The target was a surface-adhesin E family protein from Acidovorax, possibly a single domain of it.

Target sequence: MWLTITGDPQSATTDTVEVDATSAMAFESMRMVKLRVNRARPRTGFDGNPYQSYYSTAIVDCTEQKAWHRTLSLFEMPLWRGKMRIADSTEGEGREVSFAEMASNPRDRLIKAACAIALRGS

Starting nanobody, numbered sequentially along the chain: EVQLVESGGGLVQAGDSLRLSCTASGRTISDAVMAWFRQAPGKEREFVSVIFLSNGPTDYADSVRGRFSISADSAKNTVYLQMNSLKPEDTAVYYCAVDYRNSALDVDDENGYDHWGQGTQVTVSS

The two are predicted to dock like this:
């Protein structure tokens, strides 16, 4: 079910972004997509704790060309293994989707892919 | 309006110490994430250090770990960067930044910071 936008989902040391297009929902200019990300190296998250991989439910605004994480499930280990911590936000729009220090620009490809999902009948 | 003003930059010799200050106005920093970034001539801006003021954690770029220390005085709405054992490669404009919106996942993502100071020049001669 996972479509690889960039990287290699079997490599712990490769920056990887994948989307589950079969779970995607569309409403007007908005898309909700599930994604998972592996980072080649450990990162320090917004909560001061390390992570190296995560699952997210992201919201994409196709008019504004913006995306943000509605929910985040963070792992200190690569490849979505080990203990998970939840980093949901109930305030504001949530955290903007960004892929700092990834060589290619998967953010634009993710948004393009999400926005190509056909609207269901109104 | 939130404004950040850095100070404490200057010309020093290799091996010297220098302390930068960043004072915020318009909003208390007591629940903010505050960071220092730097930009050397001809290079991209890079992460230096971060402090989480709500609960105190700090982190550093590998290039400065063990030499630089970030701290805060919430009563003065001020964050400090103590820079020890300075090297010529530390020469840069140093920027203070604050995140109130929690708008990025990673602390070293400059796009996650709401407000930036004007910068203060640090020059380290050999």
């Amino acid at each position: 079910m996972w479509l690889t936008i960039t990287g290699d989902p079997q490599s712990a040391t490769t920056d990887t972004v994948e989307v589950d297009a079969t779970s995607a929902m569309a409403f007007e200019s908005m898309r909700m997509v599930k994604l998972r990300v592996n980072r080649a190296r450990p990162r320090t998250g917004f909560d001061g704790n390390p992570y190296q991989s995560y699952y997210s439910t992201a919201i994409v605004d196709c008019t504004e060309q913006k995306a943000w994480h509605r929910t985040l499930s963070l792992f200190e280990m690569p490849l979505w293994r080990g203990k998970m911590r939840i980093a949901d936000s109930t305030e504001g729009e949530g955290r903007e989707v960004s892929f700092a220090e990834m060589a290619s620009n998967p953010r634009d490809r993710l948004i393009k892919a999400a926005c190509a999902i056909a609207l269901r009948g109104s | 309006e939130v404004q950040l003003v850095e100070s404490g930059g200057g010309l020093v010799q290799a091996g010297d110490s220098l302390r930068l200050s960043c004072t915020a106005s318009g909003r208390t920093i007591s629940d903010a994430v505050m960071a220092w970034f730097r930009q050397a001539p001809g290079k991209e801006r890079e992460f230096v250090s971060v402090i989480f003021l709500s609960n105190g954690p700090t982190d550093y770029a590998d290039s400065v770990r063990g030499r630089f220390s970030i701290s805060a005085d919430s009563a003065k709405n001020t964050v400090y960067l103590q820079m020890n054992s300075l090297k010529p490669e530390d020469t840069a404009v140093y920027y203070c930044a604050v995140d109130y919106r929690n708008s990025a996942l990673d602390v070293d993502d400059e796009n996650g910071y709401d407000h930036w100071g004007q910068g203060t020049q640090v020059t380290v001669s050999s």

The structures and binding effects described here all came from computation, not from measurement.

## Round 1: Asp109 to lysine

The first substitution put lysine in place of Asp109, a residue in the binder's CDR3 loop that hydrogen-bonded to the target's Ser98 and lay against its Ala100. The binder with lysine was predicted to underperform the baseline, which at this point was the starting design.

The variant could not be placed reliably on the target. A short carboxylate is a good acceptor for a serine hydroxyl, and a long, positive side chain probably could not stand in for it.

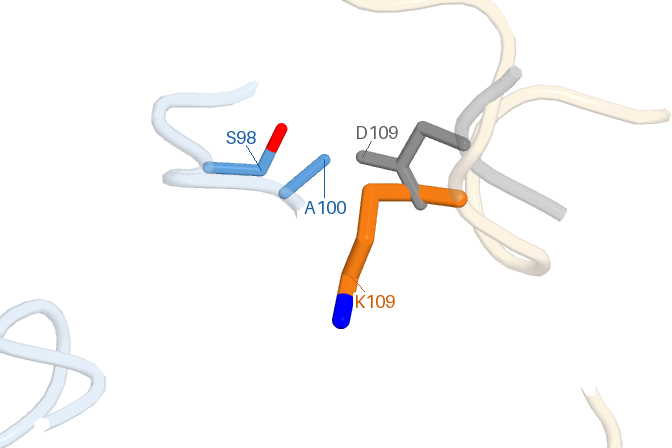
Lysine in place of Asp109 near the target's Ser98 and Ala100, with the old side chain gray, the new one orange and target residues blue. These views use one predicted model apiece and draw its polar contacts as dashes; the discussion ignores those that don't recur across predictions.

## Round 2: Asp106 to glycine

Glycine went in place of Asp106 in CDR3. The aspartate formed salt bridges with the target's Arg39 and Arg43, rested against Arg43 and Tyr51, and hydrogen-bonded to that tyrosine. The glycine variant looked like a worse binder than the baseline in the prediction.

No dependable binding geometry emerged. Glycine has no side chain, so the likely cost was leaving two target arginines without their negative partner.

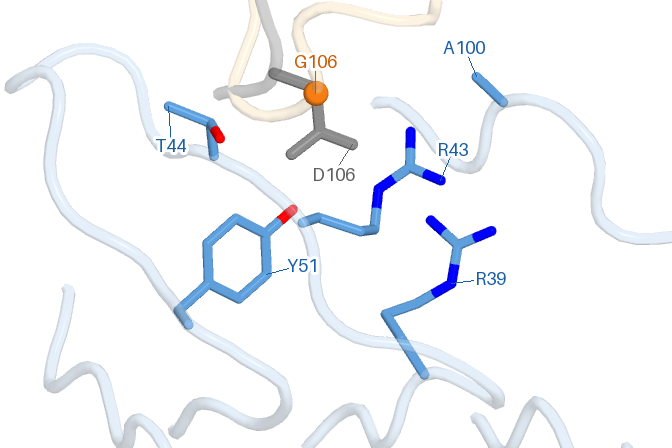
Glycine in place of Asp106, with the target's Arg39, Arg43 and Tyr51.

## Round 3: Leu105 to tyrosine

Next came tyrosine in place of Leu105. This CDR3 leucine nestled against the target's Phe46, Tyr51 and Tyr54, and its backbone hydrogen-bonded to that of Phe46. With tyrosine in place, the modelled binder appeared to underperform the baseline.

Its position on the target was uncertain. An aromatic cluster might seem to invite another ring, but tyrosine is longer, stiffer and more polar than leucine, and it may not have fitted the space.

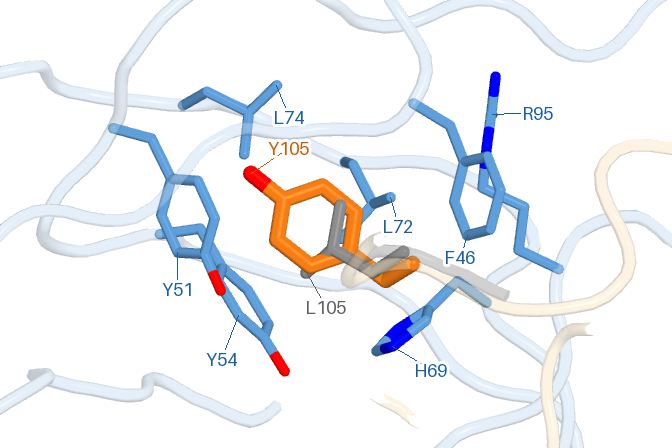
Tyrosine in place of Leu105, among target residues including Phe46, Tyr51, Tyr54, Leu72 and Leu74.

## Round 4: Phe52 to arginine

In CDR2, arginine was tried in place of Phe52, whose ring lay across the target's Phe46, Asp47 and Gly48. The predicted binding verdict was steady, so the baseline was kept.

The arginine hydrogen-bonded to the backbone of Phe46 and leaned on Asp47. Elsewhere, the binder's Asn102 gained a hydrogen bond, involving backbone, to the target's Arg95. These polar contacts seem to have roughly made up for the lost ring packing.

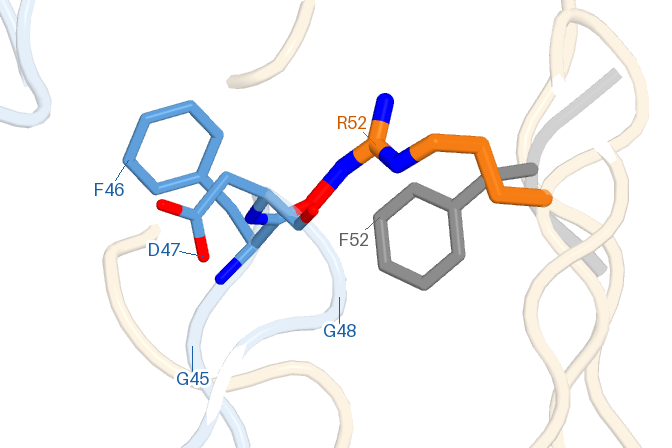
Arginine in place of Phe52, beside the target's Phe46, Asp47 and Gly48.

## Round 5: Asp106 to proline

Proline was put in place of Asp106, the binder's partner for the target's Arg39, Arg43 and Tyr51. This variant was computed to engage the target less strongly than the baseline did.

The prediction did not settle on a complex. Proline stiffens a loop and glycine loosens it, yet both fared poorly, which pointed to the missing carboxylate as the common cause.

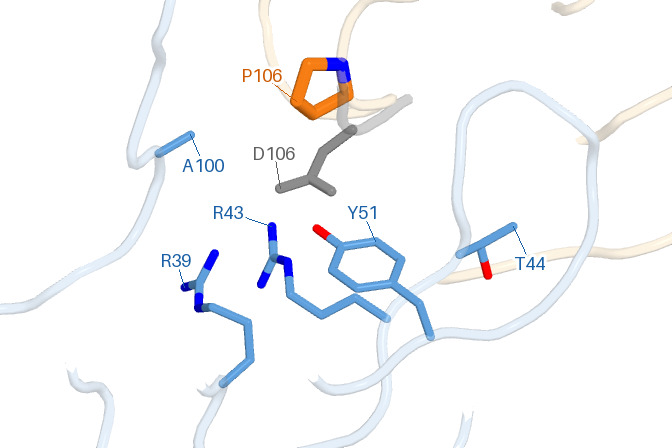
Proline in place of Asp106, with the target's Arg39, Arg43 and Tyr51.

## Round 6: Phe52 to tyrosine

Tyrosine in place of Phe52 added a single hydroxyl to the ring covering the target's Phe46, Asp47 and Gly48. The binder with tyrosine was predicted to underperform the baseline.

There was no trustworthy bound arrangement to inspect. Polarity alone was an unlikely explanation, since arginine had been tolerated. Perhaps a hydroxyl fixed at the tip of a rigid ring had no room, whereas arginine could bend.

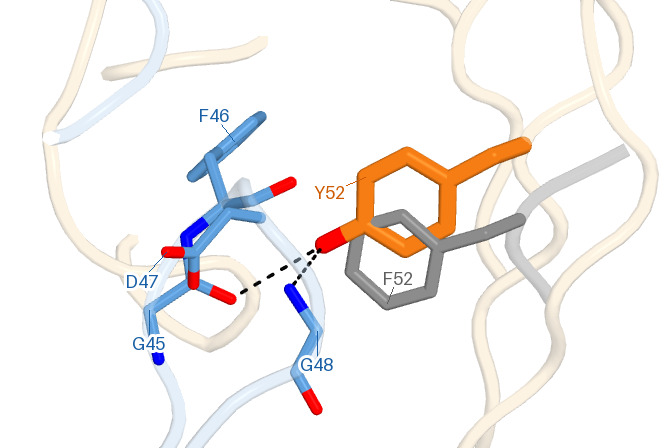
Tyrosine in place of Phe52, next to the target's Gly45 through Gly48.

## Round 7: Val107 to alanine

Alanine went in place of Val107 in CDR3. The valine touched Thr44, on a target strand, and shared a backbone-to-backbone hydrogen bond with it. The alanine variant looked like a better binder in the prediction and became the baseline.

Alanine kept both the hydrogen bond and the packing, so the contacts did not explain the gain. A smaller, unbranched side chain may have let the loop sit more comfortably against the strand.

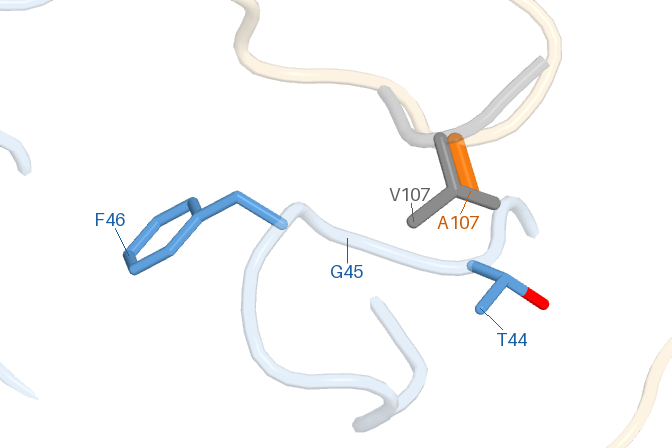
Alanine in place of Val107, alongside the target's Thr44, Gly45 and Phe46.

## Round 8: Pro57 to asparagine

On the Ala107 baseline, asparagine was tried in place of Pro57, a CDR2 residue resting on the target's Gly48. With asparagine in place, the modelled binder appeared to match the baseline, and proline stayed.

The new amide hydrogen-bonded to the backbone of Gly48. A glycine leaves its backbone accessible to either packing or hydrogen bonding, and here the two seemed to be worth about the same.

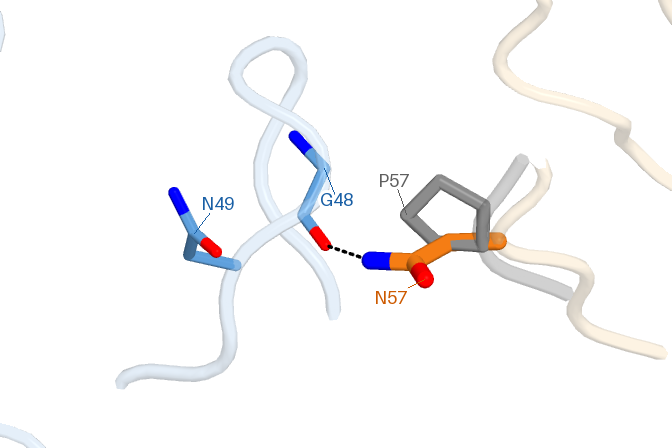
Asparagine in place of Pro57, near the target's Gly48 and Asn49.

## Round 9: Asp106 to alanine

Alanine was put in place of Asp106, which in this baseline still paired with the target's Arg39 and Arg43 and both touched and hydrogen-bonded to Tyr51. The predicted verdict was that binding worsened greatly.

The variant found no convincing placement. Alanine lacks the unusual backbone behavior of glycine and proline, so this strengthened the inference that the charge and hydrogen bonding of aspartate were what mattered.

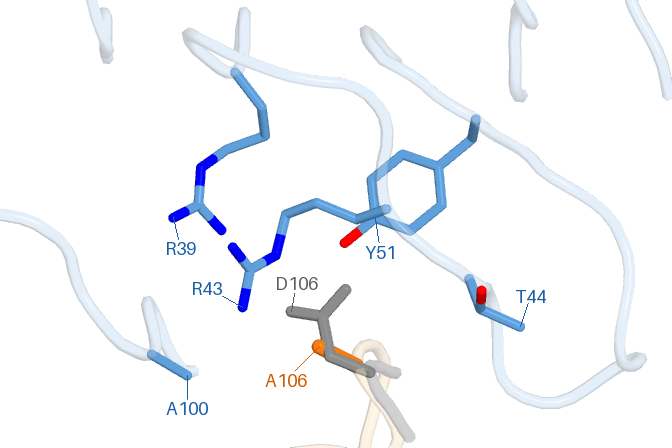
Alanine in place of Asp106, with the target's Arg39, Arg43 and Tyr51.

## Round 10: Asn102 to aspartate

Aspartate went in place of Asn102, a CDR3 residue that sat against the target's Phe46. The variant was computed to engage the target about as strongly as the baseline did, and it was not carried forward.

Asp102 formed a salt bridge with the target's Arg95 but no longer packed against Phe46. An ion pair has to repay the cost of stripping water from both charges, and this one probably did little more than offset the lost contact.

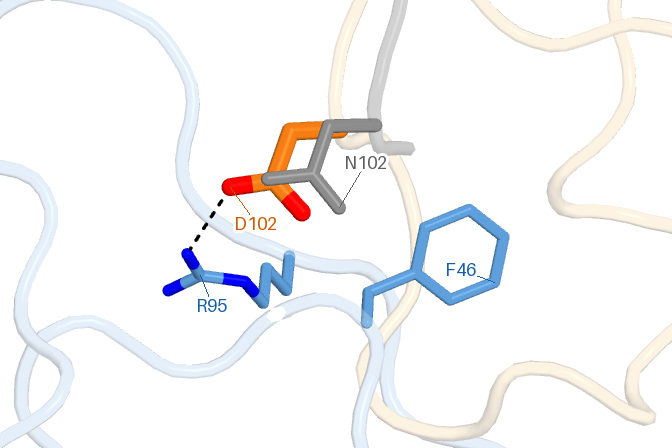
Aspartate in place of Asn102, with the target's Phe46 and Arg95.

## Round 11: Phe52 to methionine

Methionine was tried in place of Phe52, which by now contacted the target's Thr44 as well as Phe46, Asp47 and Gly48. The binder with methionine was predicted to underperform the baseline by a wide margin.

How it would sit on the target was unresolved. Hydrophobicity alone was apparently not enough. Methionine offers neither the flat face of phenylalanine nor the strong hydrogen-bond donors with which arginine may have compensated.

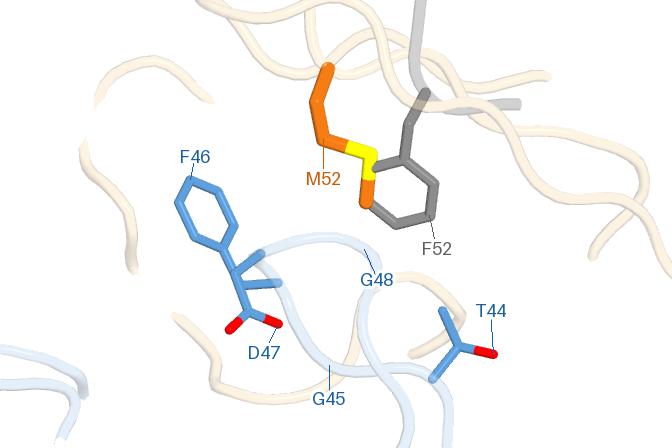
Methionine in place of Phe52, beside the target's Thr44 through Gly48.

## Round 12: Asp106 to tryptophan

Tryptophan in place of Asp106 brought a large aromatic group to the position that met the target's Arg39, Arg43 and Tyr51. In the prediction, this variant looked like a far worse binder than the baseline.

It gave no reliable complex. An indole can stack on arginine or tyrosine, but it cannot supply a negative charge, and its bulk may have added crowding.

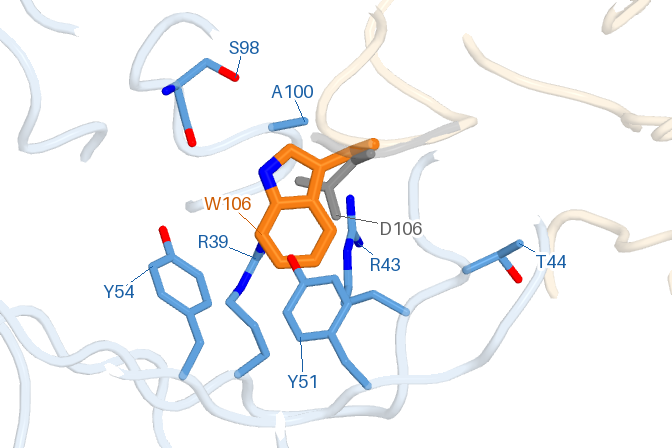
Tryptophan in place of Asp106, with the variant laid onto the earlier design's pose near the target's Arg39, Arg43, Tyr51 and Tyr54.

## Round 13: Asp106 to glycine

Glycine in place of Asp106 was tested on the Ala107 baseline, removing the side chain that bonded to the target's Arg39, Arg43 and Tyr51. With glycine in place, the modelled binder appeared to fall far short of the baseline.

The binding geometry was again undetermined. Whatever Ala107 contributed, it did not seem to make the neighboring carboxylate dispensable.

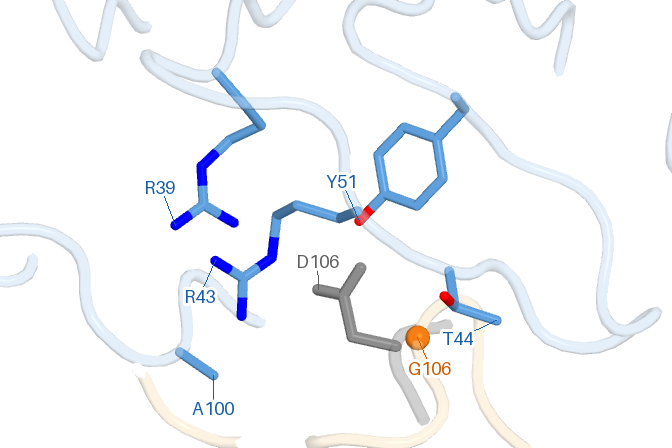
Glycine in place of Asp106, shown with the target's Arg39, Arg43, Thr44 and Tyr51.

## Round 14: Ser103 to arginine

Arginine went in place of Ser103 in CDR3. The serine had made a backbone hydrogen bond with the target's Glu96 in the starting design, but in this baseline it only grazed Arg95 and Glu96. The predicted verdict was improved binding, and Arg103 joined Ala107 in the baseline.

The backbone-to-backbone bond with Glu96 returned, although the arginine formed no salt bridge. Its positive charge may have suited a target loop carrying Glu93 and Glu96, even with Arg95 between them.

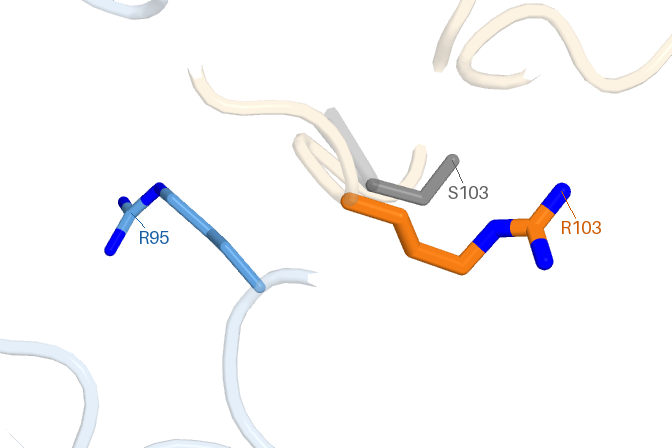
Arginine in place of Ser103, near the target's Arg95.

## Round 15: Phe52 to glycine

Glycine in place of Phe52 removed the ring that lay against the target's Thr44, Phe46, Asp47 and Gly48. This variant was computed to engage the target far less strongly than the baseline did.

No credible bound structure was obtained. Glycine probably left a gap over this stretch of the target, with no side chain to offer polar contacts in exchange.

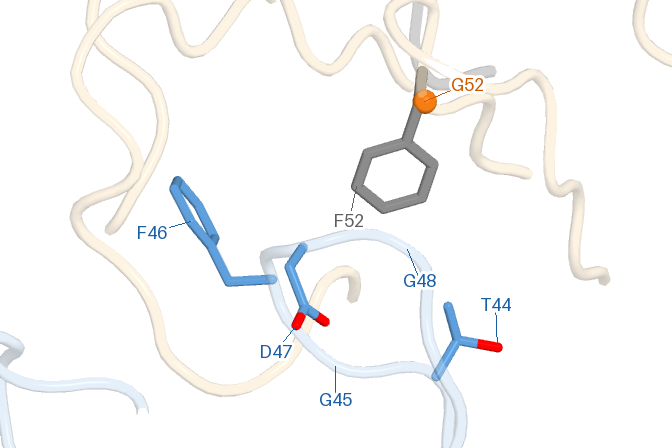
Glycine in place of Phe52, by the target's Thr44 through Gly48.

## Round 16: Arg103 to tyrosine

Tyrosine was put in place of Arg103, whose backbone hydrogen-bonded to that of the target's Glu96. The binder with tyrosine was predicted to underperform the baseline, so arginine stayed.

Tyrosine made the same backbone bond, so that contact could not account for the difference. With both neutral residues trailing arginine, a longer-range attraction to the loop's glutamates was a plausible but unproven reason.

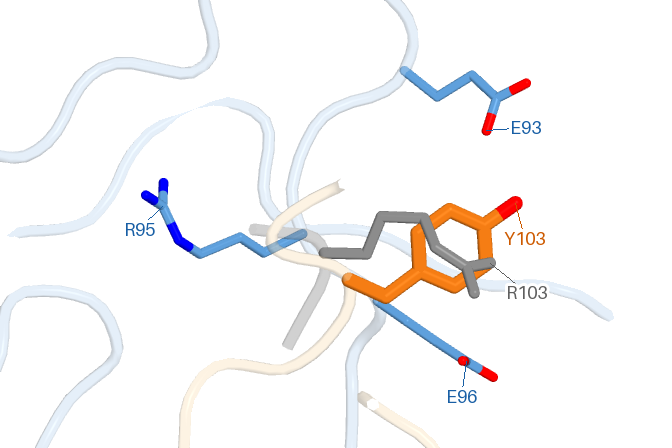
Tyrosine in place of Arg103, with the target's Glu93, Arg95 and Glu96.

## Round 17: Asp108 to arginine

Arginine went in place of Asp108 in CDR3. The aspartate formed a salt bridge with the target's Arg43, and in the starting design it had also sat near the like-charged Glu101. In the prediction, the arginine variant looked like a far better binder and became the baseline.

Arg108 lay against Glu101 and formed a salt bridge with it. This brought its positive charge close to Arg43, while the binder's Leu105 lost its packing against Phe46 and Asp109 lost its contact with Ala100. The trade probably paid because Asp106 still paired with Arg43, leaving position 108 free to satisfy the glutamate.

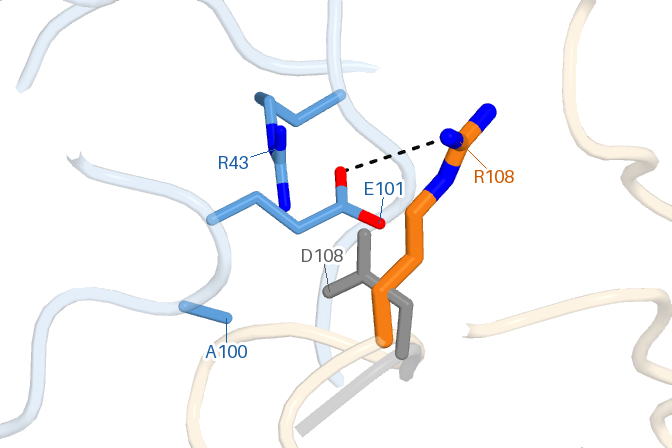
Arginine in place of Asp108, with the target's Arg43, Ala100 and Glu101.

## What the predictions favored

The best design carried alanine in place of Val107, arginine in place of Ser103 and arginine in place of Asp108. It was predicted to bind far better than the starting nanobody, with a confidently modelled interface.

Final sequence: EVQLVESGGGLVQAGDSLRLSCTASGRTISDAVMAWFRQAPGKEREFVSVIFLSNGPTDYADSVRGRFSISADSAKNTVYLQMNSLKPEDTAVYYCAVDYRNRALDARDENGYDHWGQGTQVTVSS

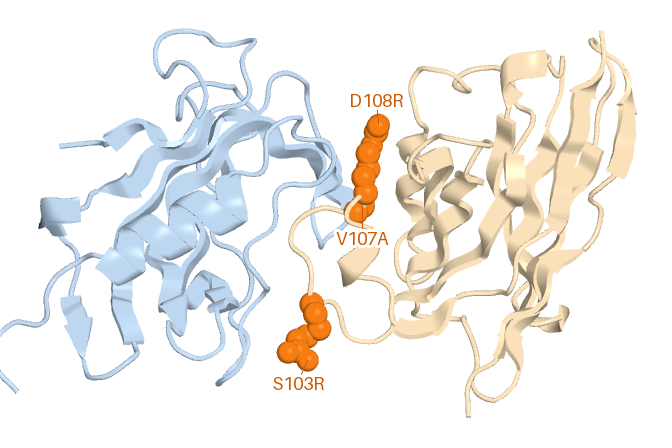
The whole final complex, with the target pale blue, the binder pale orange and the side chains that differ from the start as orange spheres.

The predictions favored a CDR3 whose backbone hydrogen-bonded to the target's Thr44, Phe46 and Glu96 through binder positions 107, 105 and 103. Aspartate at 106 anchored the loop to Arg43 and Tyr51, with Arg39 also a partner in earlier designs. Leucine suited 105, where it finally packed against the target's Tyr51, Tyr54, Leu72 and Leu74, and a small alanine suited 107. Charges were best matched position by position: arginine at 108 for Glu101, arginine at 103 by the Glu96 loop, and aspartate at 109 to hydrogen-bond with Ser98.

In CDR2, the predictions favored phenylalanine at 52, covering the target's Thr44 and Phe46 through Gly48, with arginine the only tested alternative that held level. The binder's Asn55 and Asp59 added hydrogen bonds to Asp47 and Thr44, though neither was varied.

The substitutions to avoid, on these predictions, were removal of the carboxylate at 106, tyrosine at 103 or 105, lysine at 109, and tyrosine, methionine or glycine at 52. New polar contacts at 57 and 102 brought no predicted gain when they merely replaced existing packing.